The target is a polymerase beta nucleotidyltransferase domain-containing protein from Alphaproteobacteria.

Target sequence: MTVWLRAAMAGATANLQTAFLFGSAIDPKAVARDIDIVLVTKEGAGEKGWHAIRDWRDRLAVDFEERFHMPLSAMVVTPSEWAEIDGVVVREREVLI

Starting minibinder: GRLRLEGTLAGKTYVFEVGETDFEAFKEAVKRIAEAALEAFKSGKLPPAEFSAELANAASRIMDRFREKNPKHDYTEPQKILRKAVLEFERLRQ

Folding the sequences together gives this model.
Amino acid sequence: MTVWLRAAMAGATANLQTAFLFGSAIDPKAVARDIDIVLVTKEGAGEKGWHAIRDWRDRLAVDFEERFHMPLSAMVVTPSEWAEIDGVVVREREVLI
Amino acid sequence: GRLRLEGTLAGKTYVFEVGETDFEAFKEAVKRIAEAALEAFKSGKLPPAEFSAELANAASRIMDRFREKNPKHDYTEPQKILRKAVLEFERLRQ
């Protein structure tokens, strides 16, 4: 699962600064029913970069659910937006890229 | 024009109809999602372990929909609304 996600993200690195897995998927005591990801766009990617990552994320979610039979929820944020939610909304996380 | 903003939280879908460029109505929708998350937690419908992820996912769908039509706005303020809701959740669950 994470190996597949990391491989998929190699194709999107032109517009991604980093990506994290969070939520129940990283809790060793939880049975994950869905996968929660945050995608942080590159500094300066702008409107075009945000749209590119969003479109890629929508295709990724479809491919993920088809392969793993599990929903993928992925939020897309800019670095300044990430700064507002990092450590509060998204606290415990695993680096994907 | 008008936009239909939808977010799902604790198995319930919240729908907001806002003006296509009405940033204040959009922010109110984000605030209402945050309030719904807190209410769902208080009533036992939203487990504490799922609070932040459920809130983020529901709000992200609303933000994406509005942002498609308003890509040049600054969205840090809506993100602060989510931050404040999580801080209130943390206070309540102690």

All structures and outcomes here are computed by a model and remain unverified by measurement.

The first variant combines A53F, D64K and R83V. Binder Ala53 grazes target Phe22 and Asp36, Asp64 forms a salt bridge with target Arg57, and Arg83 rests on target Val88. The combination is computed to be strongly unfavorable, with no reliable placement for the binder. Putting a positive charge opposite target Arg57 may contribute.

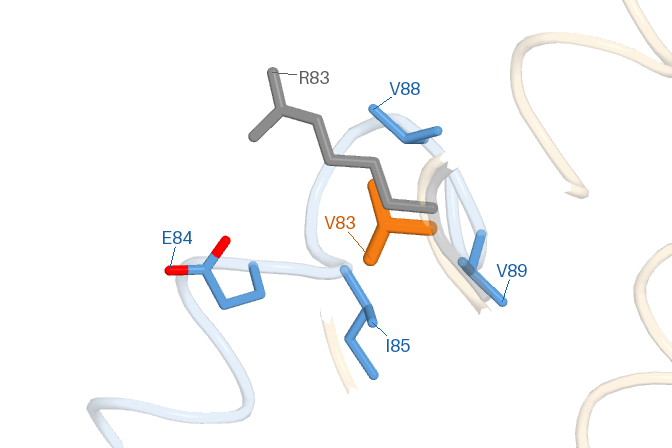
R83V is overlaid on the earlier pose near target Glu84, Val88 and Val89, with the old side chain gray, the new one orange and target residues blue. These views use one predicted model apiece and draw its polar contacts as dashes; the text counts only contacts that most of the models share.

Again from the starting design, Y14L and H73I change residues without lasting target contacts, D64S removes the partner of target Arg57, and V86K replaces a valine lying against target Val88 and Val89. The calculation heavily disfavors this variant and finds no dependable pose. A lost ion pair and a charge in a nonpolar patch are both plausible causes.

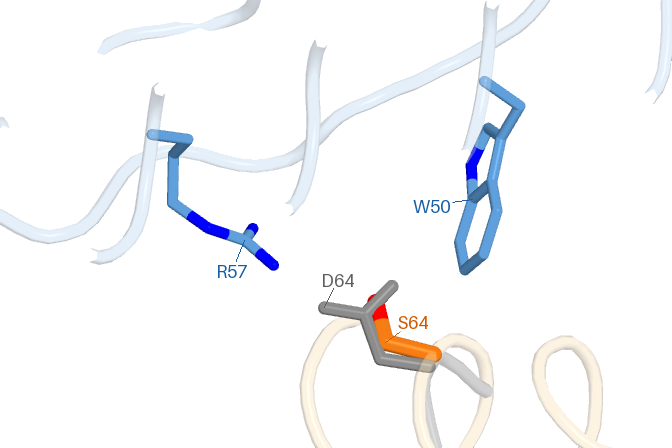
D64S is overlaid on the earlier pose beside target Trp50 and Arg57.

Next come S60V, R67Y, E68R and L87I. Binder Ser60 touches target Met75 and Leu87 touches target Val88, while Arg67 lies on target Trp50 and pairs with target Glu81, and Glu68 pairs with target Arg54. The variant falls far behind in the prediction. Its binding geometry is unresolved, perhaps because it gives up both salt bridges.

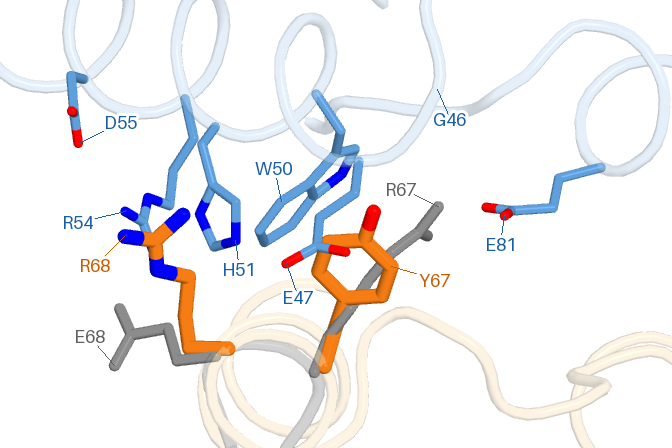
R67Y and E68R are overlaid on the earlier pose near target Trp50, Arg54 and Glu81.

S52M, S60I, E68T and L82W alter the serines touching target Val89 and Met75, the glutamate paired with target Arg54, and a leucine that skims target Val89. The modelled interface deteriorates. Binder Met52 and Ile60 keep the old partners, Trp82 reaches target Met75 and Val89, and Glu50 pairs with target Arg33. However, binder Thr68 offers only a hydrogen bond to target Arg54, and Asn57 loses its hydrogen bond to target Asp36. The added bulk apparently fails to repay these losses.

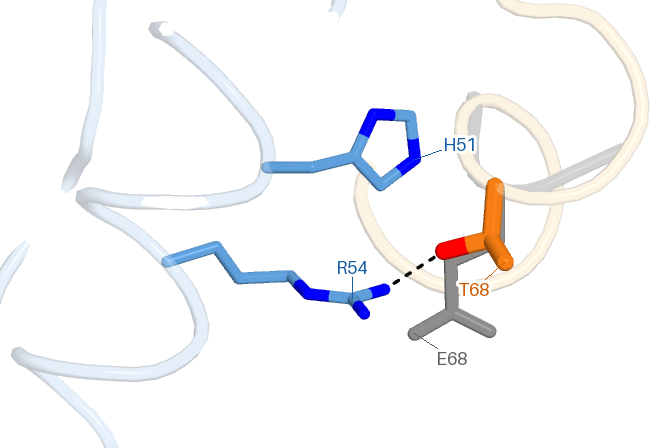
E68T is shown with target His51 and Arg54.

A53V enlarges the alanine near target Phe22. With it come V86E and L87V, whose original residues both meet target Val88, and E90K, at a salt bridge with target Arg91. The set is predicted to destabilize the complex greatly, and no trustworthy pose emerges. Glutamate beside the target's valines and lysine facing its arginine both look like poor matches.

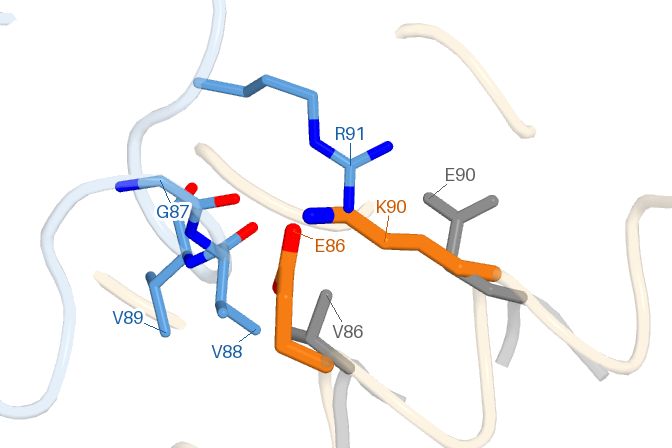
V86E and E90K are overlaid on the earlier pose near target Val88, Val89 and Arg91.

D64K and E68K reverse the charges facing target Arg57 and Arg54, while L82M and V86F change residues near target Val89. This variant is strongly disfavored by the calculation. The binder adopts a different pose, with Met82 against target Val89, Phe86 against target Ile85, and neither lysine steadily engaged. Repulsion from the target's arginines could explain the shift.

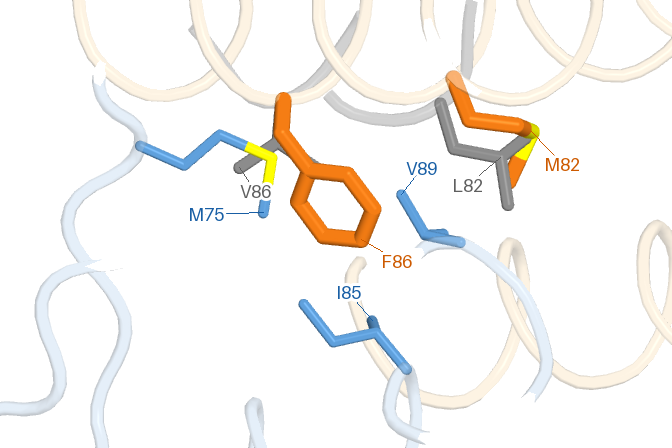
V86F and L82M are shown near target Met75, Ile85 and Val89, with the old binder overlaid on the new pose.

A56G, Y75F and E90V affect binder contacts with target Met75, Glu81 and Arg91, respectively. The variant comes out well behind in the prediction, lacking a credible pose. Glycine may weaken the binder's second helix, and valine cannot supply the salt bridge.

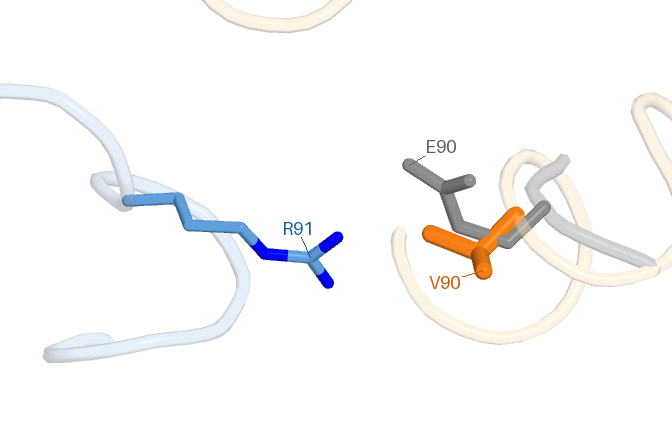
E90V is overlaid on the earlier pose beside target Arg91.

N57H, R67Y and K80R follow. Binder Asn57 hydrogen-bonds to target Asp36 and touches target Ser73, Arg67 spans target Trp50 and Glu81, and Lys80 lies along target Glu84. The result is computed to be very unfavorable, and the binder's position is uncertain. Tyrosine's inability to replace the arginine's charge is one possible reason.

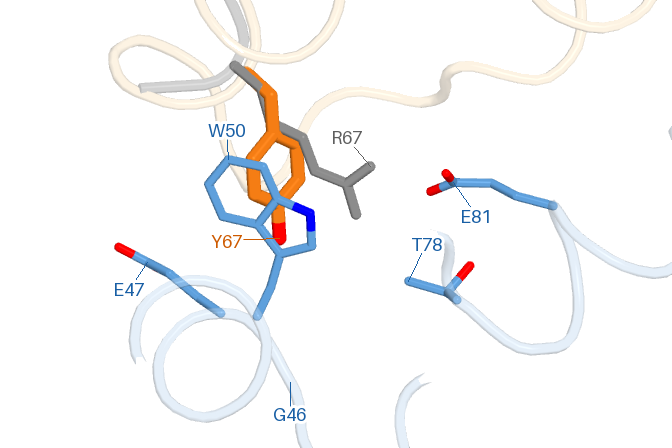
R67Y is overlaid on the earlier pose near target Glu47, Trp50 and Glu81.

In A53E, P71V, L82M and L87V, the original residues lie near target Asp36, Glu47, Val89 and Val88, in that order. The modelled interface deteriorates sharply, leaving no convincing arrangement. Binder position 53 may have little room for a larger side chain, particularly an acid so near target Asp36.

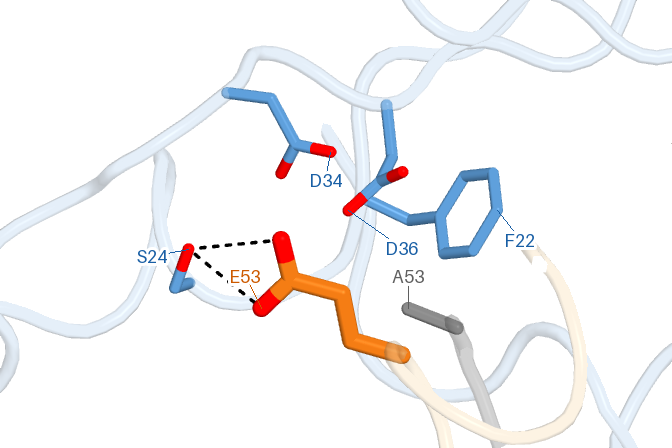
A53E is shown with target Phe22, Ser24, Asp34 and Asp36.

V30A and E50K change residues that make no persistent target contact. Q79F replaces a glutamine that hydrogen-bonds to target Glu81 and lies against target Glu84 and Ile85. The variant is favored by the calculation, and all three substitutions enter the running best. Binder Phe79 gives up the hydrogen bond but keeps those neighbors and reaches target Val77, while Tyr75 loosens its contact with target Glu81. Since binder Ala30 and Lys50 remain unengaged, better nonpolar coverage by the ring is the likeliest explanation, though it is not tested alone.

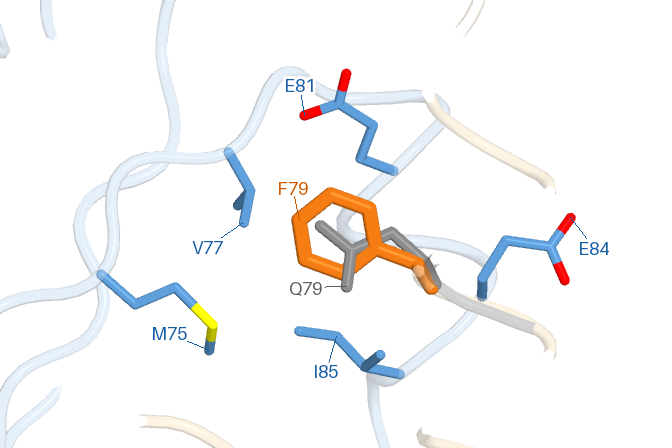
Q79F is shown among target Met75, Val77, Glu81, Glu84 and Ile85.

On this background come R32K, A49S, N57M and D64E. Binder Arg32 is unengaged, Ala49 brushes target Asp27, Asn57 bonds to target Asp36, and Asp64 now touches target Trp50 as well as pairing with target Arg57. The variant is predicted to stabilize the complex and becomes the running best. Binder Met57 spreads across target Phe22, Asp36, Ser73, Ala74 and Met75, and Ala53 settles against target Phe22. The other substituted positions keep their previous contacts, suggesting that the flexible methionine fills space the asparagine left open.

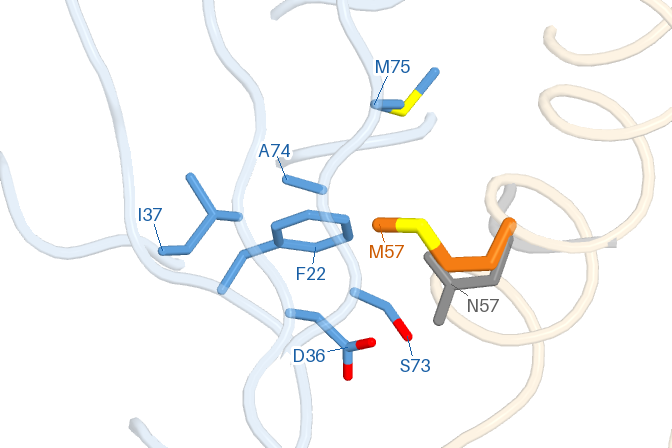
N57M is shown with target Phe22, Asp36, Ser73, Ala74 and Met75.

R67K, K72E, F79Y and V86S modify the arginine paired with target Glu81, a lysine skirting target Glu47, the phenylalanine in the patch around target Ile85, and the valine against target Val88 and Val89. The calculation disfavors them by a wide margin. Binder Lys67 and Ser86 retain their partners, but Glu72 disengages, Met57 leaves target Asp36, and Tyr79 loses target Met75 and Ile85. The added hydroxyl may suit this nonpolar patch poorly.

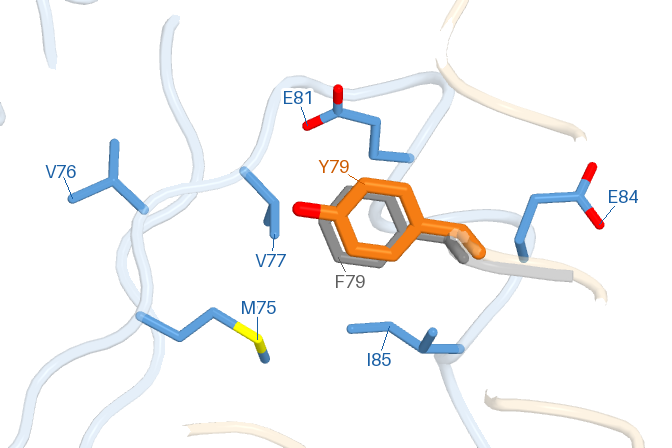
F79Y is shown near target Met75, Val77, Glu81 and Ile85.

R67F and E68Q remove the charges paired with target Glu81 and Arg54, and V86W enlarges the residue beside target Val88 and Val89. The variant is predicted to be severely destabilizing and has no well-defined pose. Lost salt bridges, crowding by the tryptophan, or both could be responsible.

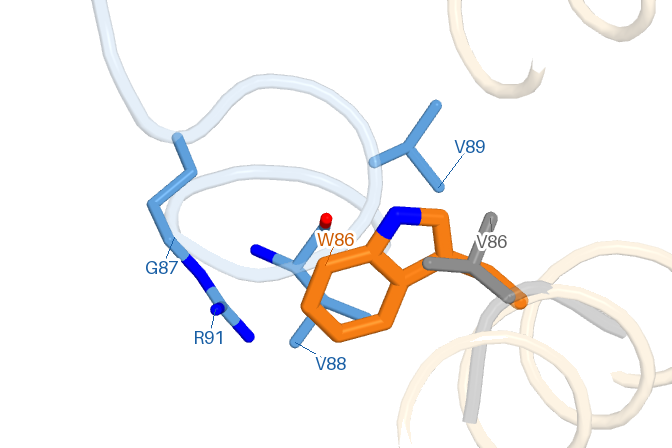
V86W is overlaid on the earlier pose near target Val88, Val89 and Arg91.

G7A, F23Y, E77D and P78V lie in the binder's first strand, first helix and third helix, where none of the old residues holds a contact with the target. The variant comes out ahead in the prediction, and all four are carried forward. The new residues stay unengaged too. Elsewhere, binder Lys50 now meets target Ser24 and forms a salt bridge with target Asp34, although binder Glu54 also approaches that acid. A subtle adjustment of the fold is possible, but the contacts do not show which substitution matters.

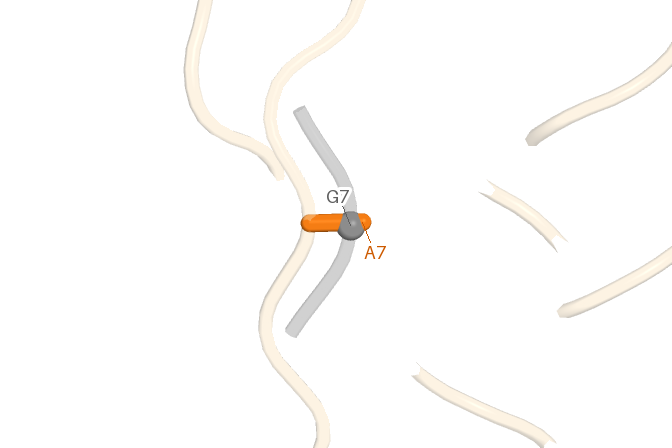
G7A is shown with no target residue close enough to draw.

The next variant carries S52Y, P71Q, Y75Q and F79N. Binder Ser52 touches target Val89, Pro71 rests on target Glu47, Tyr75 grazes target Glu81, and Phe79 covers the patch around target Val77 and Ile85. The modelled interface deteriorates markedly. Binder Tyr52 keeps its partner, but Gln71 pulls back and Asn79 retains only target Glu84. Contacts with target Ser24, Met75 and Ser80 also lapse, despite a new salt bridge from binder Arg83 to target Glu84. Asparagine is probably too small and polar to stand in for the ring.

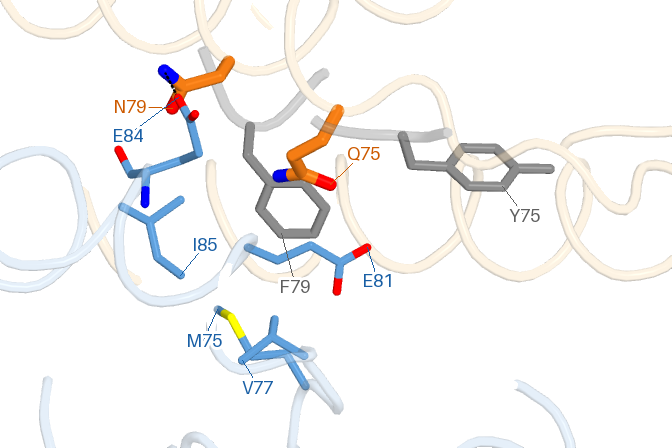
F79N and Y75Q are shown near target Val77, Glu81, Glu84 and Ile85.

S49V changes a serine at the fringe of target Gly23, Ser24 and Asp27, and R67Y removes the partner of target Glu81. R83Y and L87Q replace residues lying on target Val88, with Arg83 also bonded to the backbone of target Glu84. The variant is computed to be highly unfavorable and cannot be placed reliably. Every variant with an aromatic at binder position 67 fares this way, though always with other substitutions present.

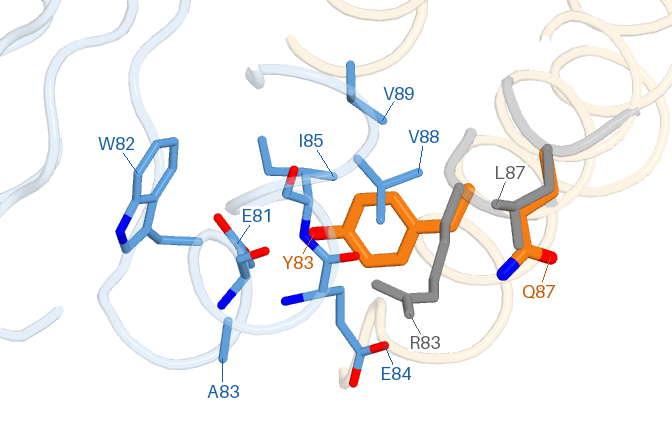
R83Y and L87Q are overlaid on the earlier pose near target Glu84, Ile85 and Val88.

K50M and E64M neutralize the partners of target Asp34 and Arg57, P71S changes the proline on target Glu47, and F79M replaces the ring reaching target Val77. The variant comes out behind in the prediction. Binder Ser71 gains a hydrogen bond to target Glu47, and Met64 lies along target Arg54 and Arg57. Yet binder Met50 disengages, Met79 falls short of target Val77, and Asp74 nears the like charge of target Glu81. The new contacts seem insufficient to replace the salt bridges and the ring.

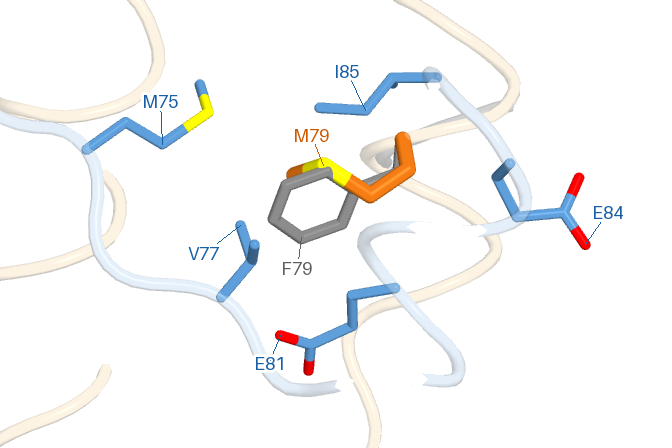
F79M is shown among target Met75, Val77, Glu81, Glu84 and Ile85.

The best design overall is the variant that adds G7A, F23Y, E77D and P78V to the previously retained V30A, E50K, Q79F, R32K, A49S, N57M and D64E. It is predicted to be far more favorable than the start, with a confidently modelled interface.

Final sequence: GRLRLEATLAGKTYVFEVGETDYEAFKEAAKKIAEAALEAFKSGKLPPSKFSAELAMAASRIMERFREKNPKHDYTDVFKILRKAVLEFERLRQ

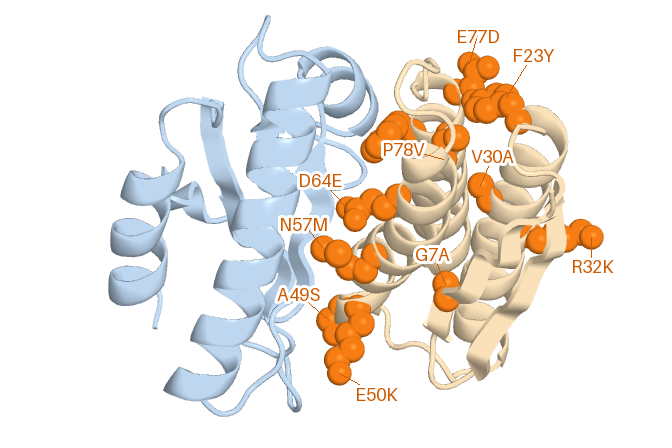
The whole final complex shows the target in pale blue and the binder in pale orange, with side chains that differ from the start as orange spheres.

The predictions favor nonpolar contacts from the binder's second and third helices, flanked by complementary charges, although no substitution is tested in isolation. Binder position 57 suits methionine across the target surface from Phe22 to Met75, with small neighbors at 53, 56 and 60. Position 79 suits phenylalanine against target Val77 and Ile85, while Val86 and Leu87 cover the target's Val88 and Val89 loop.

The favored charges are lysine at binder position 50 for target Asp34, arginine at 67 for target Glu81 and Trp50, and acids at 64, 68 and 90 for target Arg57, Arg54 and Arg91. Binder Arg83 adds a hydrogen bond to the backbone of target Glu84. The calculations argue against neutralizing or reversing these charges, enlarging position 53, placing an aromatic at 67, making 79 more polar, or putting polar or bulky residues at 86.